# Reworking a nanobody against a bacterial association-domain protein

Our target was an Alphaproteobacteria protein containing a calcium/calmodulin-dependent protein kinase II association domain: MNEIKDLPAVWLDHLARKDLSGILSLYAEEAALMPTLRNKLHKTPVERKEYFEFFLSFPDLHGVVINQYSRSYGDVAINTGVYKFIFLRQEEEIEIFARFSFTYKKEKGRWLIIDHHSSAFPEGV

Our starting binder was this nanobody: QVQLVESGGGLVRPGGSLRLSCAASGSTDDILENGWYRQAPGKQRELVARIYQSGTTEYADSVKGRFTISRDNAKNAVYLQMNSLKPEDTAVYYCNAATVENYRGKYWGQGTQVTVSS

In silico complex, binder last:
């Protein structure tokens, strides 16, 4: 069983392996996703699948947790922090720092993501 | 603002070891990651190793198992322990830092020369 503090790294591991079914399995059926690279709230399994098909298509995509703050409240838990995504674009390595919040609910012995917000660092401020 | 100063370079025979140091001063609490890069004559600067605020490390394939990056937060210092040195490790080594305020441009030191030869 993974500790709450380990869950963002598990998410990143699925990302790096381009494991579409694995990463989608981390989300609850009704999970809200506000992802880094789209301006749209994704509320359904189909919408989340379409996003990750797009996101996982970036060559050599991987990431690392920079810092985080973990809290739990019974069957609800939150990880808030910064991760960095690294990928290739036209053979150039691109790095994106992003702020994340993962909210989890424990269901049938598993922590599932019920809310995930991810935003790039602000530009020009 | 962050200033970075490298030290510990020098001449060493193949198979030898060196320890590079990177001293950080200024607004060091905002550092998100530190890294060591190197540049050989006529080549582009390349990543050698990174250490993130979390303590996670990354290494270039060419140095895995031989080099170790570490950080001493109390001293605001980052180190690169280089073992089993090869002539192809000859380069100017630069440390860098990305901060919350300057994560795109990164701060760079002036470099320290490492020469591996008979």
């Amino acid at each position: 069983m993974n500790e709450i503090k380990d869950l963002p790294a598990v998410w990143l591991d699925h990302l790096a392996r381009k494991d579409l079914s694995g990463i989608l399995s981390l989300y609850a059926e009704e999970a809200a996703l506000m992802p880094t690279l789209r301006n749209k709230l994704h509320k359904t399994p189909v919408e989340r699948k379409e996003y990750f098909e797009f996101f996982l298509s970036f060559p050599d995509l991987h990431g690392v947790v920079i810092n985080q703050y973990s809290r739990s409240y019974g069957d609800v838990a939150i990880n808030t922090g910064v991760y960095k995504f690294i990928f290739l674009r036209q053979e150039e390595e691109i790095e994106i720092f992003a702020r994340f919040s993962f909210t989890y609910k424990k269901e049938k012995g598993r922590w599932l993501i019920i809310d995930h917000h991810s935003s790039a660092f602000p530009e020009g401020v | 603002q962050v200033q970075l100063v490298e030290s510990g370079g020098g001449l060493v025979r193949p198979g030898g070891s060196l320890r590079l140091s990177c001293a950080a001063s200024g607004s060091t609490d905002d550092i998100l990651e530190n890294g060591w890069y190197r540049q050989a004559p006529g080549k582009q600067r390349e990543l050698v190793a990174r250490i993130y605020q979390s303590g996670t490390t990354e290494y270039a394939d060419s140095v895995k198992g031989r080099f170790t990056i570490s950080r001493d937060n109390a001293k605001n210092a980052v180190y690169l322990q280089m073992n089993s040195l090869k002539p192809e490790d000859t380069a100017v080594y630069y440390c860098n830092a990305a901060t919350v305020e300057n994560y795109r441009g990164k701060y760079w030191g002036q470099g320290t020369q490492v020469t591996v030869s008979s």

The site lay on the target's strands and a nearby loop. It offered hydrophobic side chains (Val64, Ile66, Phe97, Phe121), polar Asn67, and charges (Lys84, Glu93, Glu95, Glu123). Numbering runs sequentially along each chain, without an antibody scheme, and every substitution was in the binder. All the structures and outcomes we will see were computed, and none was tested experimentally.

## Leu32Ile and Tyr52Asn

We begin with Leu32 in CDR1, which lay against target Ile66, Phe97 and Phe121. In CDR2, Tyr52 touched target Val64 and Ile66 and hydrogen-bonded to Lys84. The candidate containing Leu32Ile and Tyr52Asn was predicted to bind far more loosely than the starting design. No reliable pose emerged; losing the aromatic ring or reshaping the leucine could each have spoiled the packing.

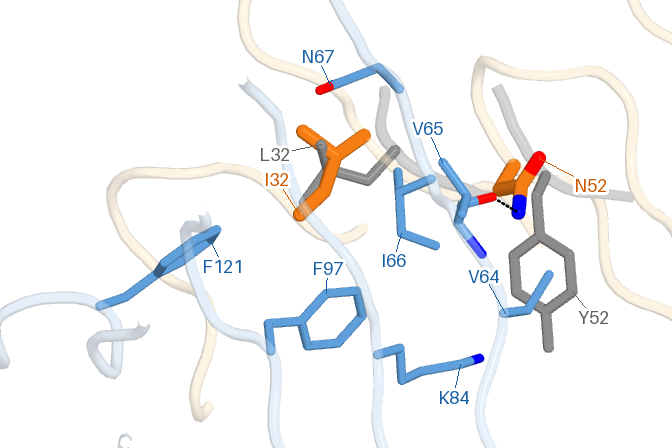
Tyr52Asn and Leu32Ile near Val64, Ile66, Lys84, Phe97 and Phe121, with old side chains gray, new ones orange and target residues blue. Here and below, any dashes link polar atoms that lie close in one sampled model; the text counts only contacts that most of the models share.

## Leu32Arg and Glu58Thr

Leu32 occupied that hydrophobic patch, while Glu58 in CDR2 only grazed target Val64 and Ile86. Consider Leu32Arg with Glu58Thr, which greatly worsened predicted binding. The nanobody could not be placed confidently, perhaps because a charge had entered greasy surroundings.

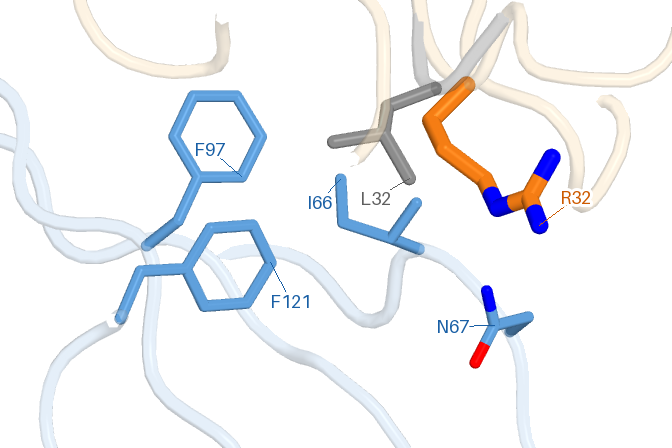
Leu32Arg, laid onto the earlier pose, near target Ile66, Phe97 and Phe121.

## Glu33Thr and Thr56Arg

Glu33 in CDR1 formed a salt bridge with target Lys84, close to the like-charged Glu95. Thr56 in CDR2 rested on target Val64. A quick look at Glu33Thr with Thr56Arg: modelled binding suffered badly. The pose was uncertain, though threonine cannot supply that salt bridge and arginine is an awkward partner for valine.

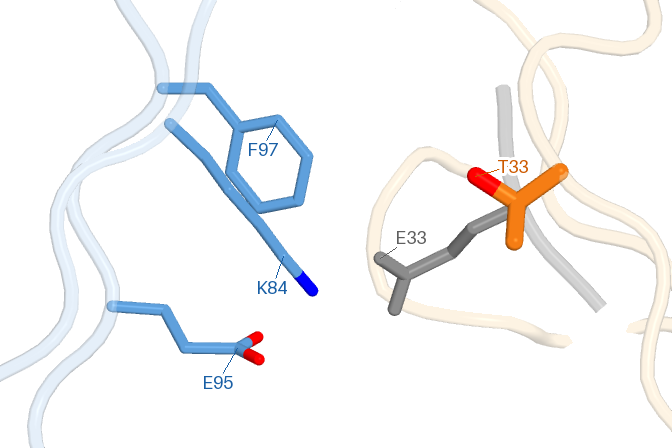
Glu33Thr near target Lys84, Glu95 and Phe97.

## Ser54Glu and Tyr103Arg

Ser54 in CDR2 hydrogen-bonded to the target backbone at Val65 and Ile66. Tyr103 in CDR3 covered target Phe97 and Phe121 and bonded to the Pro122 backbone. The outcome of Ser54Glu and Tyr103Arg was a large loss of predicted binding. Without a trustworthy pose, we can only suspect that charges suited these neutral contacts poorly.

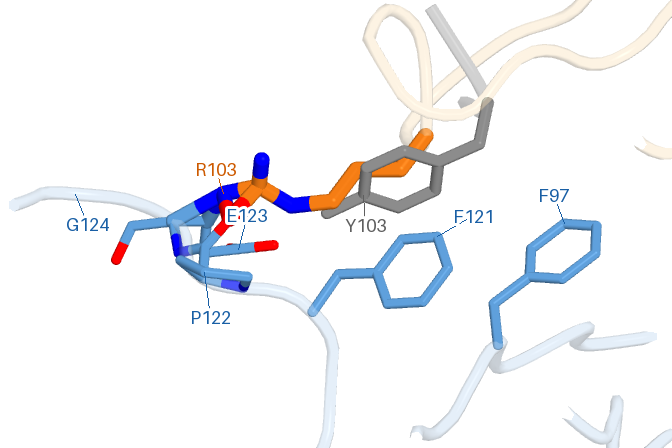
Tyr103Arg near target Phe97, Phe121 and Pro122.

## Leu32Ile and Ser54Phe

Here Leu32, on the hydrophobic patch, changed alongside Ser54, at the target's strand edge. Once Leu32Ile and Ser54Phe were made, the binder was expected to grip far more loosely than the running best. No convincing pose was found. Isoleucine branches closer to the backbone and phenylalanine lacks serine's hydroxyl, so either might have been responsible.

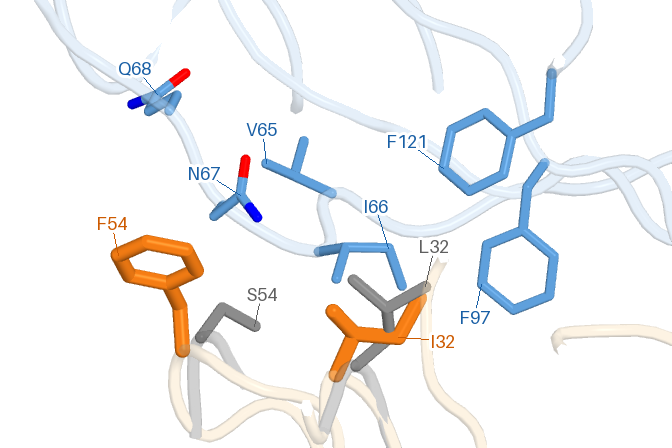
Leu32Ile and Ser54Phe, laid onto the earlier pose, near target Val65, Ile66, Phe97 and Phe121.

## Thr56Ser and Gly105Ser

Thr56 leaned on target Val64, whereas Gly105 in CDR3 had no lasting target contact. The sequence containing Thr56Ser and Gly105Ser was predicted to bind more tightly and became the running best. Ser56 merely brushed Val64, and Ser105 made no steady contact, so the contacts did not explain the gain. Replacing glycine may have steadied the loop.

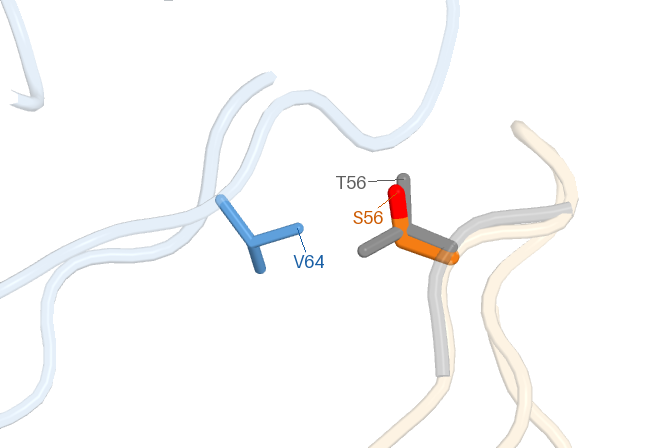
Thr56Ser beside target Val64.

## Ser54Asn and Val100Pro

Ser54 held the target backbone at Val65 and Ile66 and now also nestled against Ile66. Val100 in CDR3 skimmed target Phe121. Consider Ser54Asn with Val100Pro, which improved predicted binding; both joined the running best. Asn54 kept serine's contacts and Pro100 remained peripheral, while binder Tyr52 stopped packing against Ile66. Proline might have stiffened CDR3, but neither substitution can be credited alone.

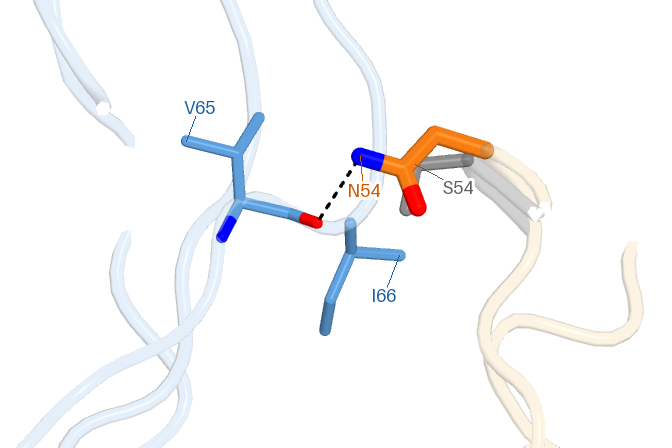
Ser54Asn beside target Val65 and Ile66.

## Arg50Leu and Ser56Phe

Arg50 in CDR2 formed salt bridges with target Glu93 and Glu95, despite the positive Lys84 nearby. Ser56 lightly touched target Val64 and Val65. A first look at Arg50Leu with Ser56Phe: modelled binding fell, so the running best stood. Leu50 hardly reached Lys84, and Phe56 found no steady partner. Binder Tyr52 regained Ile66 but lost Lys84. The missing salt bridges plausibly outweighed any relief from repulsion.

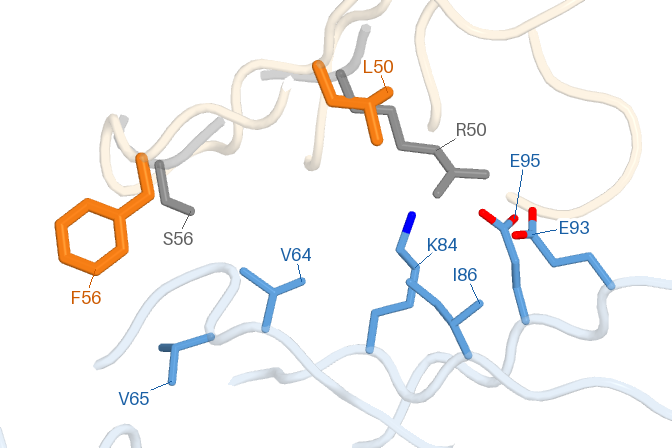
Arg50Leu and Ser56Phe near target Val64, Lys84, Glu93 and Glu95.

## Glu33Ile and Tyr103Val

Glu33 paired with target Lys84 and by now also touched Phe97, while Tyr103 spanned the target's phenylalanines and bonded to Pro122. The outcome of Glu33Ile and Tyr103Val was a steep loss of computed binding. Ile33 still met Phe97, and Val103 both rings, but their polar bonds vanished, as did binder Arg50's bridge to Glu93. Hydrophobic contact alone apparently was not enough.

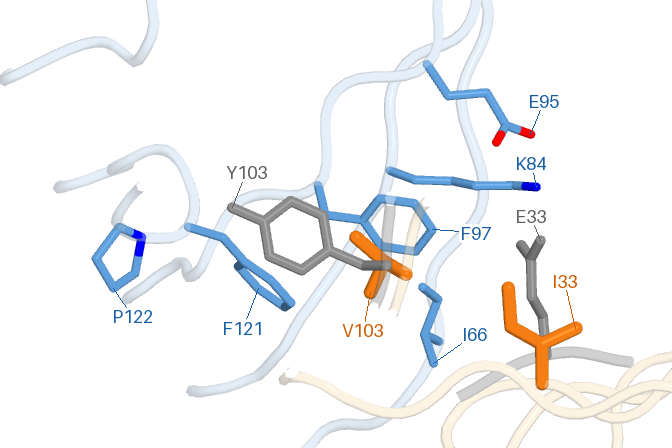
Tyr103Val and Glu33Ile near target Lys84, Phe97, Phe121 and Pro122.

## Tyr52Trp and Ala98Val

Tyr52 lay against target Val64 and Lys84, hydrogen-bonding to the lysine. Ala98 in CDR3 just reached target Phe97. With Tyr52Trp and Ala98Val in place, the predicted grip was much looser than that of the running best. Trp52 met Val64 and Ile66 but abandoned Lys84, Val98 pressed on Phe97, and binder Lys106 lost its bridge to Glu95. The added bulk may have disturbed the polar network.

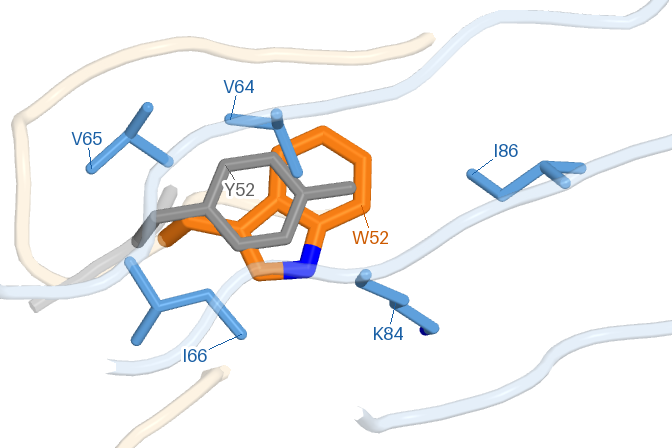
Tyr52Trp near target Val64, Ile66 and Lys84.

## Leu32Met and Asn54Val

Leu32 sat among target Ile66, Phe97 and Phe121, and Asn54 bonded to the neighboring target backbone. The candidate containing Leu32Met and Asn54Val was predicted to bind more loosely. Met32 preserved leucine's contacts. Val54 packed along Val65, Ile66 and Asn67 and kept the backbone-to-backbone bond with Ile66, but lost the bond to Val65, a plausible cost of a nonpolar side chain.

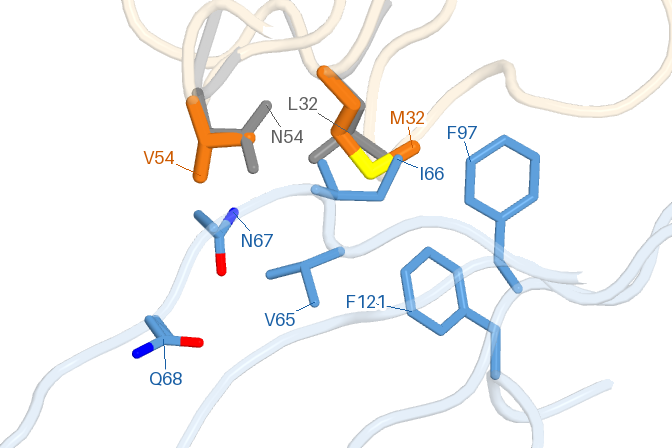
Leu32Met and Asn54Val near target Val65, Ile66, Asn67, Phe97 and Phe121.

## Leu32Phe and Glu58Tyr

We return to Leu32 on its hydrophobic patch, paired with Glu58, which now grazed target His62 and Ile86. Consider Leu32Phe with Glu58Tyr, which sharply worsened expected binding. No dependable pose appeared. A rigid ring may not have fitted where leucine and flexible methionine did, although Tyr58 could also have interfered.

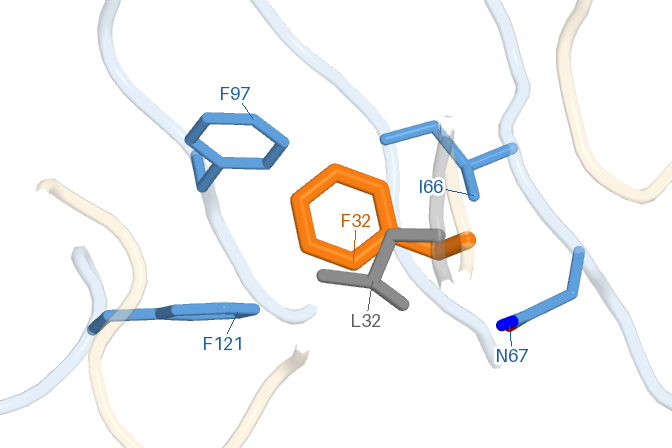
Leu32Phe, laid onto the earlier pose, near target Ile66, Phe97 and Phe121.

## Arg50Leu and Asn54Phe

Arg50 bridged to target Glu93 and Glu95, and Asn54 held the target's strand edge. A quick look at Arg50Leu with Asn54Phe: predicted binding was badly hurt. Leu50 again made no salt bridges. Phe54 kept the Ile66 backbone bond and lay against target Asn67 and Gln68, but gave up Val65. Both polar losses probably mattered.

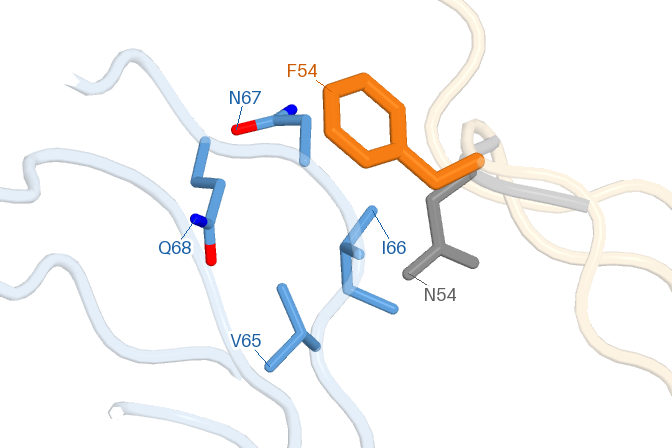
Asn54Phe near target Val65, Ile66, Asn67 and Gln68.

## Gln53Leu and Lys106Asn

Gln53 in CDR2 rested on target Ile66 and Asn67, hydrogen-bonding to the latter. Lys106 in CDR3 paired with target Glu95, near Lys84. The outcome of Gln53Leu and Lys106Asn was a large loss of modelled binding. Leu53 packed without the hydrogen bond, and Asn106 lost steady contact. The pose shifted, parting binder Leu32 from Ile66 and Tyr103 from Phe97, which suggested that the lost polar links had helped align the nanobody.

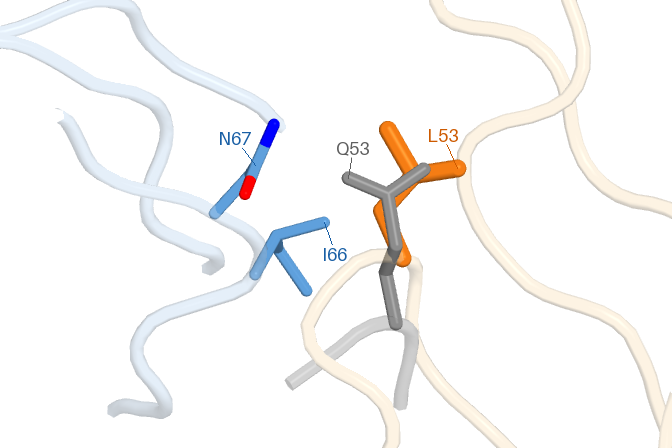
Gln53Leu beside target Ile66 and Asn67.

## Glu33Gln and Tyr103Asp

Glu33 supplied the charge facing target Lys84, and Tyr103 the ring over target Phe97 and Phe121. Once Glu33Gln and Tyr103Asp were made, the binder was expected to grip far more loosely than the running best. Gln33 managed a hydrogen bond to Lys84, but Asp103 had no steady partner. Binder Arg50 and Arg104 also lost their bridges to Glu93 and Glu123, respectively. A short acid was probably a poor match for aromatic rings.

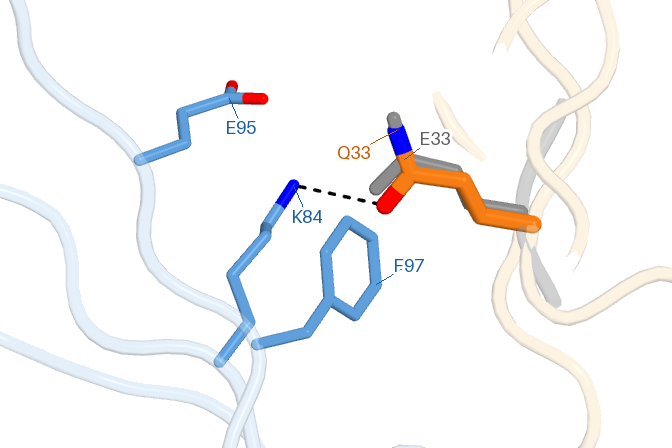
Glu33Gln near target Lys84, Glu95 and Phe97.

## Gln53Leu and Glu58Ser

Gln53 bonded to target Asn67, while Glu58 sat at the interface's margin. The sequence containing Gln53Leu and Glu58Ser was predicted to bind much more loosely. Leu53 again packed without bonding, Ser58 had no lasting contact, and binder Tyr52 lost its hydrogen bond to Lys84. Since Glu58 had touched so little, suspicion fell mainly on losing glutamine's amide.

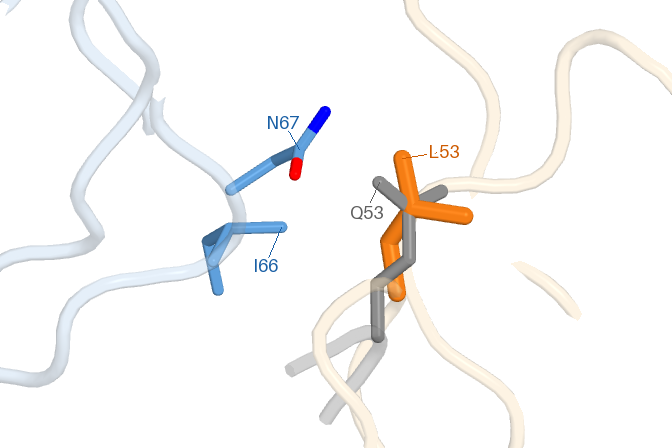
Gln53Leu against target Ile66 and Asn67.

## Leu32Lys and Tyr103Ser

Leu32 and Tyr103 shared the target's Phe97 and Phe121. Consider Leu32Lys with Tyr103Ser, which greatly worsened computed binding. The pose could not be trusted, but a charged amine and a small hydroxyl would presumably leave those rings poorly covered.

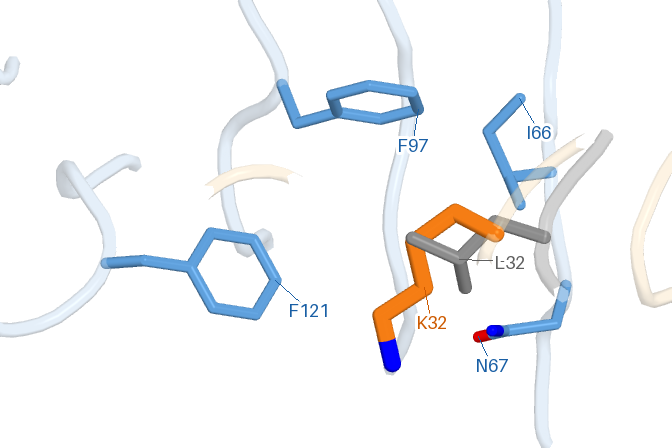
Leu32Lys near target Ile66, Phe97 and Phe121.

## Glu33Gln and Gln53Phe

Glu33 was paired with target Lys84, and Gln53 with target Asn67. A first look at Glu33Gln with Gln53Phe: predicted binding dropped steeply. No credible pose remained. Glutamine at 33 had retained a pose earlier, so the bulky ring at 53, or the combination, may have been the difficulty.

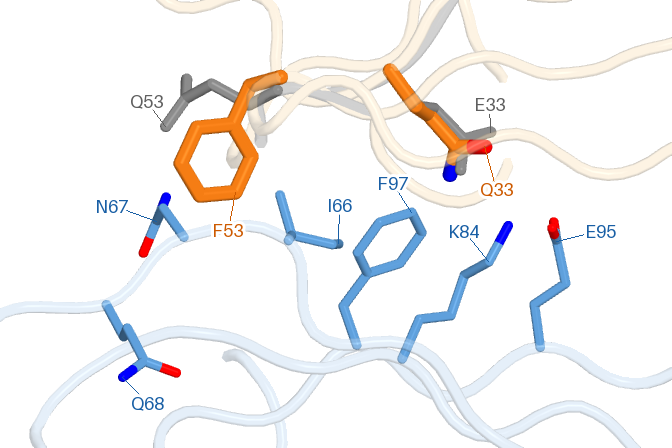
Gln53Phe and Glu33Gln, laid onto the earlier pose, near target Ile66, Asn67, Lys84 and Glu95.

## What this target wants

The best design carried Ser54Asn, Thr56Ser, Val100Pro and Gly105Ser: QVQLVESGGGLVRPGGSLRLSCAASGSTDDILENGWYRQAPGKQRELVARIYQNGSTEYADSVKGRFTISRDNAKNAVYLQMNSLKPEDTAVYYCNAATPENYRSKYWGQGTQVTVSS

It was predicted to bind far better than the start, with moderate confidence in its interface.

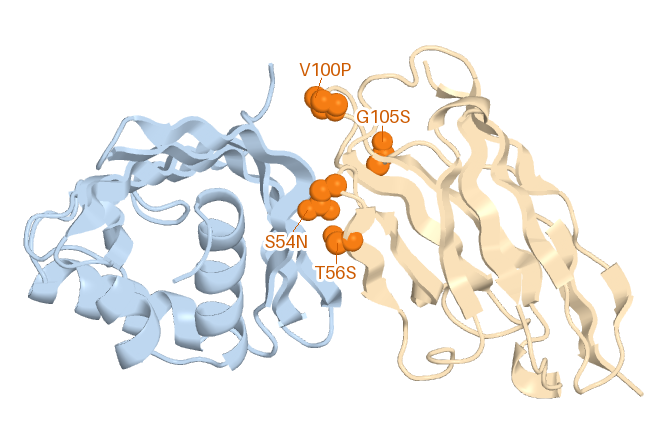
The final complex, with the target pale blue, the binder pale orange and side chains that differ from the start as orange spheres.

Substitutions always came in pairs, so individual preferences remain inferences. The predictions favored leucine at binder position 32 and tyrosine at 103 over the target's Phe97 and Phe121, with the tyrosine also bonding to Pro122. Around that patch they favored complementary charges: binder Glu33 facing Lys84, Arg50 facing Glu93 and Glu95, and Lys106 facing Glu95. Binder Arg104 paired with Glu123 but was never varied.

In CDR2, the predictions favored hydrogen-bonding side chains: Tyr52 for target Lys84, Gln53 for Asn67, and a small polar residue at 54 for the backbone. The gains came with changes that preserved these bonds, including serine at 56 and 105 and proline at 100. The predictions argued against putting charges on the hydrophobic patch, enlarging side chains to bulky rings, and trading salt bridges or hydrogen bonds for nonpolar packing.